# Fitting an antibody to an Fe-S cluster assembly protein

A surface that mixes charged side chains, greasy patches and loop backbone poses a chemical problem: a binder must cover it while replacing the hydrogen bonds it makes with water. Here that surface belongs to a bacterial SUF system NifU family Fe-S cluster assembly protein, and the binder is an antibody Fv. All structures and outcomes are computed, not measured.

Target sequence: MPLDDLYREVIVDHYNSPRNFGKPEKWDIMVEGKNPVCGDEIAIYLTVKNDVVSECHFEGKGCSISIASASVMTESLIGKSLDEVRVILSDFHQLLRGEVCQRCEQYSDAIAFQGVTKFPVRVKCALLAWKTLEGAIPDGDTHQV

Starting antibody: VH: DVQLQESGPSLVKPSQTLSLTCSVTGDSITEEAWSWIRKFPGNRLEYMGYVDEKGRTYYNPSLKSRISITRDTSKNQYYLDLNSVTTEDTATYYCANLPLDYWGQGTLVTVSA VL: DIVLTQSPATLSVTPGNSVSLSCRASQSIINDLHWYQQKSHESPRLLIKFASTRESGIPSRFSGSGSGTDFTLSINSVETEDFGMYFCQQALEEPLTFGGGTKLEIK

Predicted complex (target, then binder):
């Protein structure tokens, strides 16, 4: 199946059946982001137990690409330590720059988002959730537990 | 607070190059993608192309190699050049951001001998 | 290119009545359909983005619905300032394309 067809199928699936969609009853970390260009809005909720993401939920409105990307992100992060989360977020950014991402086949349907690079105006939509969360989980070289 | 203003000639002769300027105020052109759109007599809208925040361009295949979109970040302006115009290029030309939520006022360009 | 077909071409209505404008895409555009109003001698004004999200400052009498290939702009209780051209526009694939427009005019 051509990459463009896979990309389109992933967008349709995750837009129509978003994973982990909805505000949970409780969370440890909540962050909101907005794409200033097109006005997409997203909220991300994490529950962290023993440095591992045990739940990841999101709410959002806007384009199908931003919703589908957030859905894929939630699946990719559950079960990961915060250090692993930082790697996953960086890897997705590499994927959307057109770079080789060897680990990206492990991150749910994330590899399909490589197709967005043909539509530069949409790259910001695909990155919204991932960049929003990256800002909430700063680099760990100054952190104390 | 973002404002866009088109400027350039209102009359261009066939076979010449149509050149327009869009002046942007209230935002830096390095923060968004910026578009040209035209409206023909009879109310048909055509998306012409854009220049993105990194200076990369997209052009509608319908304009083939006739179109060029450039920018000058020091002047906060971007430009349209449309080569080898014919009377069929007579239209009102708009500049706009992408995703088309801020538009200029539009400028009518007539192509006539 | 994705073709957007708007109907009707012209819609005559007495103010106070409600209307629906149709936009049909030649292939699925999921929810990436946007509605614009353009009055005489003005630039287009964004009304609805992503099929159903009203732009800030747009009166609540405007609403959008649909997904996939069939989309509707509804105007409840049309006011005299609503007369003009209405365009749909898709942003899923390049080139971005517009519908042919619907003219809303006073009956």
């Amino acid at each position: 199946m051509p990459l463009d067809d896979l990309y389109r199928e992933v967008i349709v699936d995750h837009y129509n059946s978003p994973r982990n969609f909805g505000k949970p009853e409780k969370w440890d970390i909540m962050v909101e982001g907005k794409n200033p260009v097109c006005g997409d809005e997203i909220a991300i909720y994490l529950t962290v137990k023993n440095d591992v993401v045990s739940e990841c939920h999101f709410e959002g409105k806007g384009c199908s690409i931003s919703i589908a990307s957030a859905s894929v992100m939630t699946e990719s992060l559950i079960g990961k330590s915060l250090d692993e989360v930082r790697v996953i977020l960086s890897d997705f950014h590499q994927l959307l720059r057109g770079e080789v991402c060897q680990r990206c086949e492990q991150y749910s349907d994330a590899i399909a988002f490589q197709g967005v690079t043909k539509f530069p105006v949409r790259v910001k939509c695909a990155l919204l959730a991932w960049k929003t969360l990256e800002g909430a989980i700063p680099d760990g070289d100054t952190h104390q537990v | 607070d973002v404002q866009l203003q088109e400027s350039g000639p209102s009359l261009v002769k066939p076979s010449q190059t149509l050149s327009l300027t869009c002046s942007v105020t209230g935002d830096s052109i390095t923060e968004e993608a910026w578009s040209w759109i035209r409206k023909f007599p009879g109310n048909r809208l055509e998306y012409m192309g854009y220049v993105d925040e990194k200076g990369r361009t997209y052009y509608n295949p319908s304009l083939k190699s006739r179109i060029s979109i450039t920018r000058d970040t020091s002047k906060n302006q971007y430009y349209l050049d449309l080569n080898s115009v014919t009377t069929e290029d007579t239209a009102t030309y708009y500049c706009a951001n992408l995703p088309l939520d801020y538009w200029g006022q539009g400028t009518l360009v007539t192509v006539s001998a | 290119d994705i073709v957007l077909t708007q109907s009707p071409a012209t819609l005559s209505v007495t103010p106070g009545n409600s209307v629906s404008l149709s936009c049909r895409a030649s292939q699925s555009i999921i929810n990436d359909l946007h509605w614009y109003q353009q009055k005489s001698h003005e630039s287009p004004r964004l009304l609805i983005k992503f099929a159903s999200t009203r732009e800030s400052g747009i009166p609540s009498r405007f609403s959008g619905s649909g997904s996939g290939t069939d989309f509707t702009l509804s105007i409840n209780s049309v006011e005299t300032e609503d007369f003009g051209m209405y365009f749909c526009q898709q942003a899923l694939e390049e080139p971005l394309t517009f519908g042919g427009g619907t003219k809303l005019e006073i009956k």

Numbering is sequential along each chain, not by an antibody scheme. Binder residues are marked heavy-chain or light-chain. Each round is compared with the running best, initially the starting antibody.

## Round 1

Q: Does heavy-chain Glu53Asp reduce predicted affinity for the target?

A: No, it stays about the same, and the substitution is not kept. In CDR-H2, the glutamate only grazes target Lys124, whereas the shorter aspartate forms a salt bridge with it. An exposed ion pair may earn little because water already stabilizes both charges.

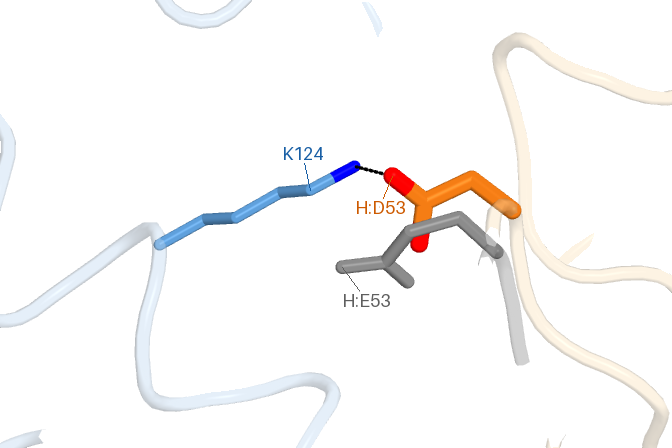
Heavy-chain Glu53Asp near target Lys124, with the old side chain gray, the new one orange and target residues blue. Throughout, dashed lines are the polar contacts of just the one model drawn; the text goes by what most predictions agree on, which may be fewer bonds.

## Round 2

Q: After heavy-chain Leu98Gln + light-chain Leu92Lys, does predicted binding go down?

A: Yes, sharply, and both are discarded. The CDR-H3 leucine rests against target Val121, while the CDR-L3 leucine brushes target Arg8, Phe119 and Arg122. The variant cannot be placed reliably, so its contacts are unknown. Losing a greasy contact or bringing lysine near two arginines could each be responsible.

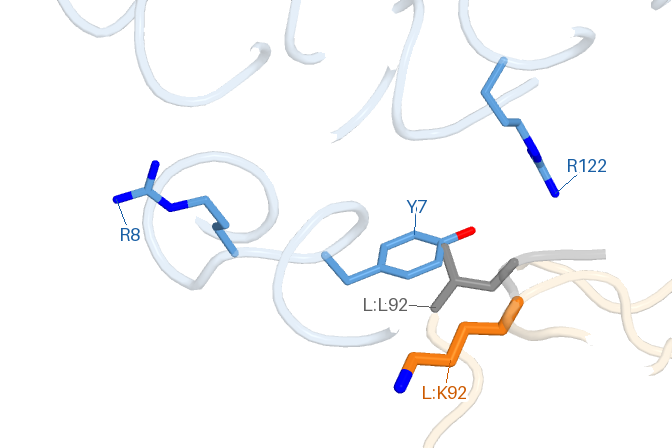
Light-chain Leu92Lys with target Tyr7, Arg8 and Arg122.

## Round 3

Q: What happens to predicted binding when the antibody carries light-chain Glu94Asp?

A: It improves, giving a new running best. The CDR-L3 glutamate skims target Lys118, Phe119 and Pro120; aspartate settles against Phe119. Elsewhere, light-chain Asp32 gains a hydrogen bond to the target Ser64 backbone, while heavy-chain Pro99 loses its packing on target Cys38. The shorter acid may let the loop sit more snugly.

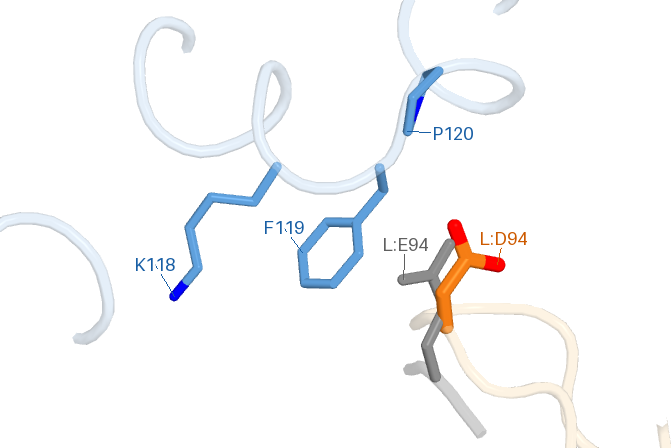
Light-chain Glu94Asp with target Lys118, Phe119 and Pro120.

## Round 4

Q: Evaluate heavy-chain Glu53Asp + light-chain Asn31His + light-chain Glu93Asp: better binder, worse or equivalent?

A: Better, by prediction, and all three carry forward. In CDR-L1, histidine keeps asparagine's hydrogen bonds to target Tyr15 and the Gly62 backbone but gives up Ser64. Either acid at heavy-chain 53 now pairs with target Lys124. Light-chain Asp93 retains the salt bridge to target Arg8 but leaves Phe119.

Elsewhere, heavy-chain Tyr50 gains a hydrogen bond to the target Val121 backbone, light-chain Asp94 pairs with target Arg122, and light-chain Asp32 meets target Ser64 more closely. These additions may explain the gain, though no single substitution can be credited.

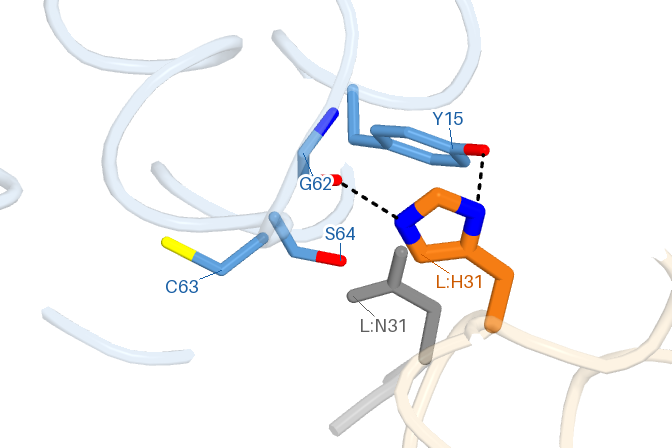
Light-chain Asn31His with target Tyr15, Gly62, Cys63 and Ser64.

## Round 5

Q: Before ordering heavy-chain Arg56Leu + heavy-chain Pro99Lys, should you expect better or worse binding?

A: Better binding is predicted, and this becomes the running best. Leucine preserves arginine's contact with target Pro120 while removing a positive charge near target Lys124. In CDR-H3, lysine lies against target Val37 and Cys38, which proline now scarcely reaches. Reduced repulsion and packing by lysine's hydrocarbon stem could both contribute.

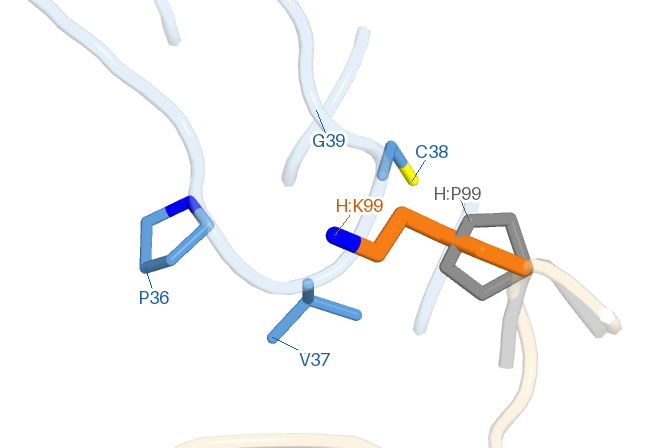
Heavy-chain Pro99Lys with target Pro36, Val37, Cys38 and Gly39.

## Round 6

Q: Does heavy-chain Leu56Tyr + light-chain Leu92Phe reduce predicted affinity?

A: Yes, greatly, so neither is kept. Tyrosine contacts target Pro120 as leucine does. Phenylalanine remains in only glancing contact with target Arg8, Ser64 and Arg122, trading Ile65 for Ile11. The rings may be too bulky, but these similar contacts do not explain the drop.

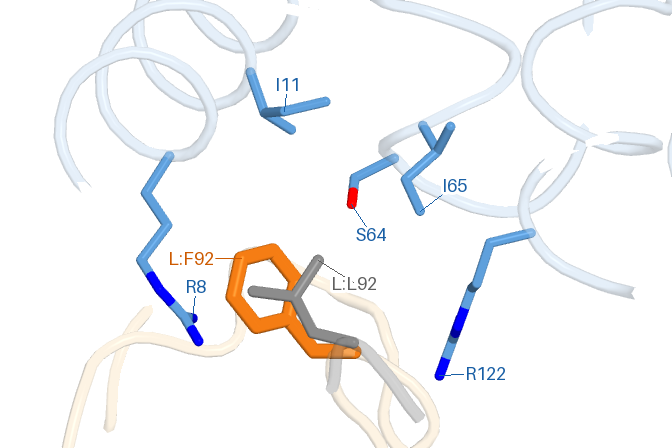
Light-chain Leu92Phe with target Arg8, Ile11, Ser64, Ile65 and Arg122.

## Round 7

Q: After heavy-chain Lys54Asp + heavy-chain Leu98Tyr, does predicted binding go down?

A: No, it goes up, and both join the running best. The charge reversal turns a likely repulsion from target Lys124 into a salt bridge. Tyrosine keeps leucine's contact with target Val121, extends to Val37 and Cys38, and hydrogen-bonds to Arg122. Light-chain His31 also gains a hydrogen bond to target Ser64. Both substitutions look chemically suitable, but their shares cannot be separated.

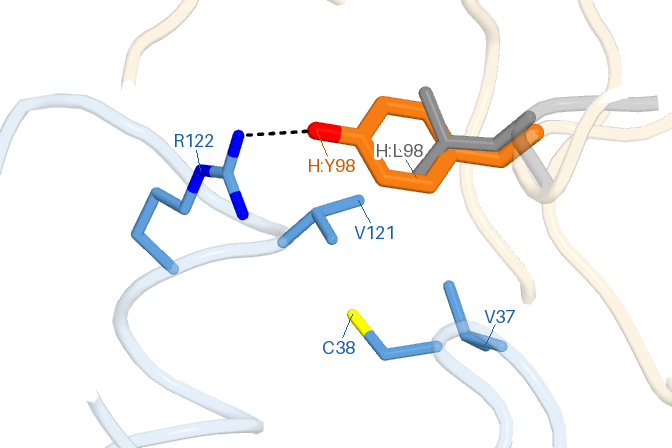
Heavy-chain Leu98Tyr with target Val37, Cys38, Val121 and Arg122.

## Round 8

Q: What happens to predicted binding with heavy-chain Asp52Tyr + light-chain His31Phe?

A: It deteriorates badly, and the running best stands. Tyrosine exchanges a salt bridge to target Lys124 for packing on Pro120 and Val121, and heavy-chain Asp53 and Asp54 lose their bridges too. Phenylalanine touches target Tyr15 and Ser64 but cannot make histidine's hydrogen bonds to them or to the Gly62 backbone. Greasy contact apparently fails to replace these polar networks.

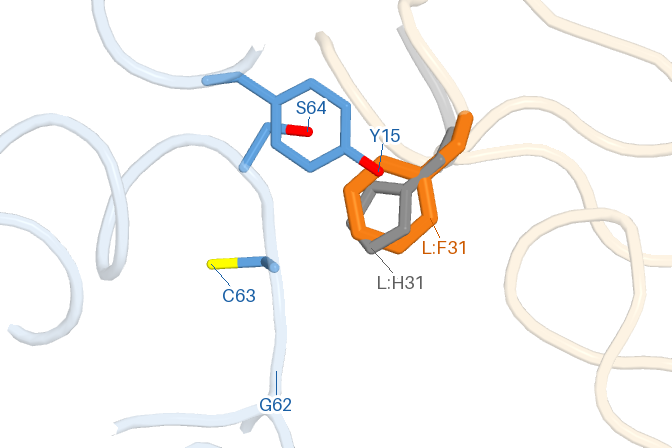
Light-chain His31Phe with target Tyr15, Gly62, Cys63 and Ser64.

## Round 9

Q: Evaluate heavy-chain Tyr50Gly + heavy-chain Asp54Glu: better, worse or equivalent?

A: Worse, by prediction, so both are dropped. Glutamate keeps the salt bridge to target Lys124. Glycine forfeits tyrosine's packing on target Pro120 and Val121 and its bond to the Val121 backbone, and heavy-chain Tyr58 shifts from target Phe119 to Val121. The missing ring is the likelier cause, though it is not tested alone.

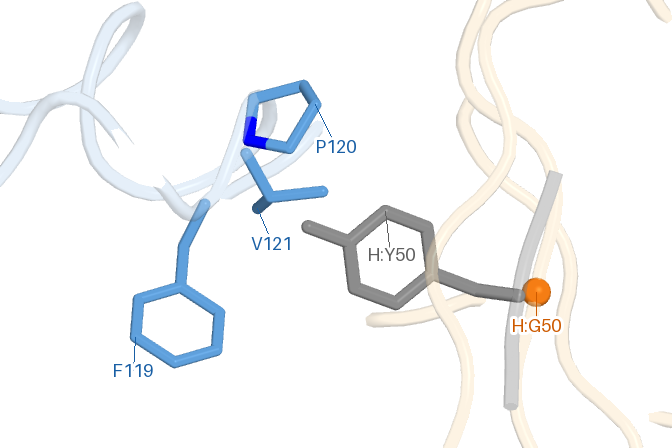
Heavy-chain Tyr50Gly with target Phe119, Pro120 and Val121.

## Round 10

Q: If you order light-chain Ile30Gln, should you expect better or worse binding?

A: Neither; the prediction is about the same, and isoleucine stays. Glutamine covers the same target residues, Ile11, Val12, Tyr15 and Ser64, and adds a hydrogen bond to Ser64. However, light-chain His31 loses its bond to that serine, and light-chain Gln27 and Ser28 lose theirs to target Arg8. Gains and losses may cancel.

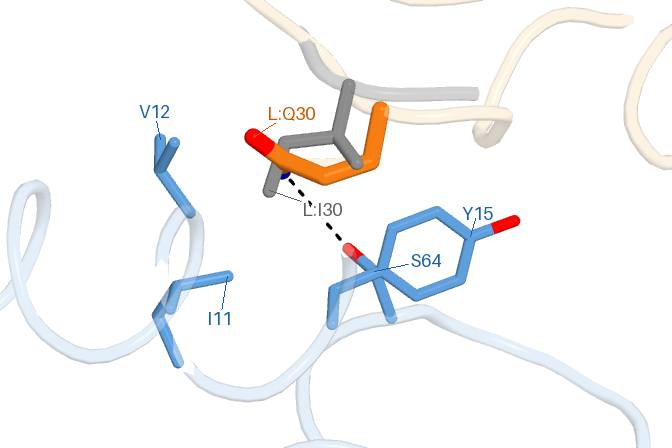
Light-chain Ile30Gln with target Ile11, Val12, Tyr15 and Ser64.

## Round 11

Q: Does heavy-chain Glu31Ser + heavy-chain Glu32Gln + light-chain Ala91Ser reduce predicted affinity?

A: No, it stays roughly level, and none is kept. The two CDR-H1 positions remain at the fringe of the target's Pro36–Val37 loop. Light-chain 91 bonds to target Arg122 through its own backbone, which serine also supplies. Heavy-chain Lys99 loses a hydrogen bond to the target Pro36 backbone at no evident net cost.

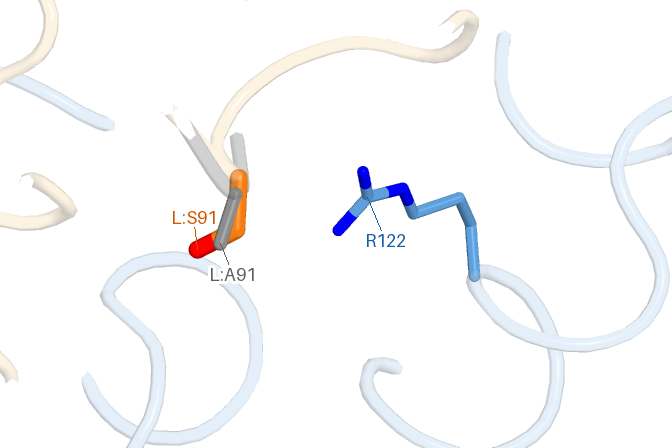
Light-chain Ala91Ser with target Arg122.

## Round 12

Q: After heavy-chain Asp54Glu + heavy-chain Lys99Pro + light-chain His31Asn, does predicted binding go down?

A: Yes, steeply, and the running best is unchanged. Glutamate still pairs with target Lys124. Proline, lacking a hydrogen-bond donor, loses lysine's bond to the target Pro36 backbone and hardly reaches Val37 and Cys38. Asparagine holds target Tyr15 and Ser64 but misses the Gly62 backbone, and light-chain Ser28 releases target Arg8. Several small losses may add up.

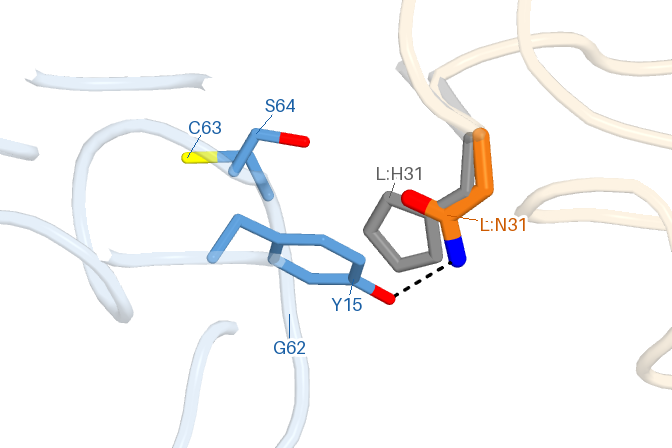
Light-chain His31Asn with target Tyr15, Gly62, Cys63 and Ser64.

## Round 13

Q: What happens to predicted binding with heavy-chain Tyr50Asn + heavy-chain Asp53Phe + heavy-chain Tyr58Arg?

A: It falls a long way, and all three are discarded. Asparagine only grazes target Val121, losing tyrosine's packing and backbone bond. Phenylalanine still touches target Val37 and Lys124, but all three CDR-H2 salt bridges to that lysine vanish. Arginine keeps contact with target Phe119 and adds a bond to the Lys118 backbone, apparently too little to compensate.

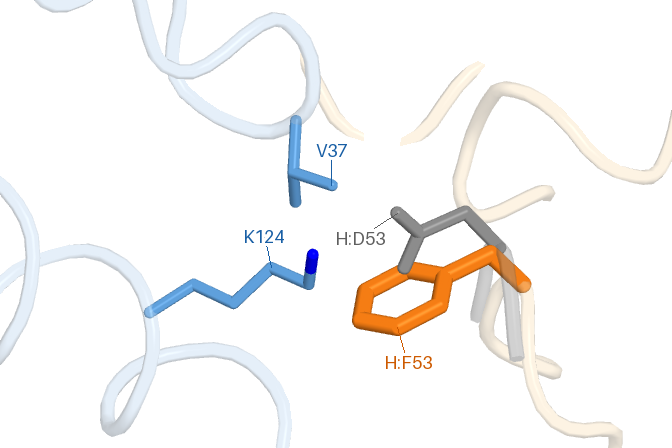
Heavy-chain Asp53Phe with target Val37 and Lys124.

## Round 14

Q: Evaluate light-chain Phe50Tyr: better, worse or equivalent?

A: About equivalent in the prediction, so phenylalanine stays. Either CDR-L2 ring lies against target Gly62 and Cys63. The added hydroxyl bonds to the Cys63 backbone, perhaps merely replacing a bond to water.

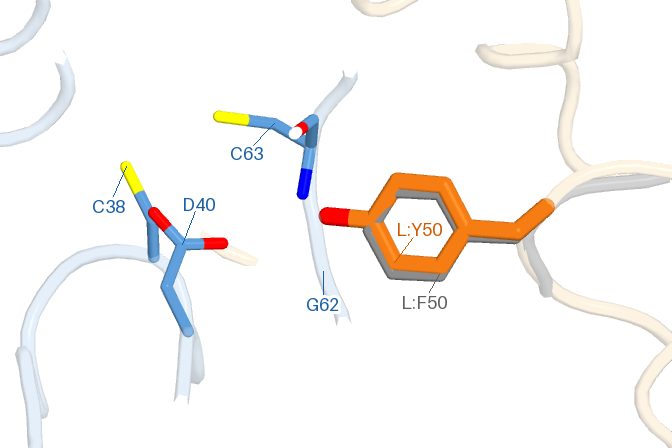
Light-chain Phe50Tyr with target Cys38, Asp40, Gly62 and Cys63.

## What this target wants

The overall best comes from round 7 and is predicted to bind far better than the start. It carries heavy-chain Glu53Asp + Lys54Asp + Arg56Leu + Leu98Tyr + Pro99Lys and light-chain Asn31His + Glu93Asp + Glu94Asp.

Final antibody: VH: DVQLQESGPSLVKPSQTLSLTCSVTGDSITEEAWSWIRKFPGNRLEYMGYVDDDGLTYYNPSLKSRISITRDTSKNQYYLDLNSVTTEDTATYYCANYKLDYWGQGTLVTVSA VL: DIVLTQSPATLSVTPGNSVSLSCRASQSIIHDLHWYQQKSHESPRLLIKFASTRESGIPSRFSGSGSGTDFTLSINSVETEDFGMYFCQQALDDPLTFGGGTKLEIK

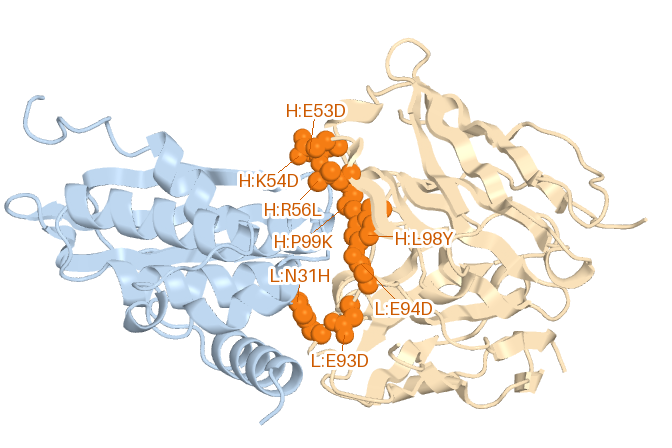
The whole final complex, with the target pale blue, the binder pale orange and side chains that differ from the start as orange spheres.

The predictions favor short acids facing the target's positive charges: heavy-chain Asp52, Asp53 and Asp54 around Lys124, light-chain Asp93 at Arg8, and light-chain Asp94 at Arg122.

They also favor side chains that both pack and hydrogen-bond: heavy-chain Tyr50 at target Val121, heavy-chain Tyr98 and Lys99 over target Val37 and Cys38, and light-chain His31 at target Tyr15. Heavy-chain Leu56 and Tyr58 cover target Pro120 and Phe119. Light-chain 30 accepts isoleucine or glutamine, and light-chain 50 takes phenylalanine or tyrosine.

The predictions argue against positive charge beside target Lys124, rings within the acidic cluster, shrinking heavy-chain Tyr50, stripping polarity from light-chain 31, and lysine or phenylalanine at light-chain 92. These warnings are inferences from combined substitutions. Finally, one extra hydrogen bond or salt bridge need not improve predicted binding.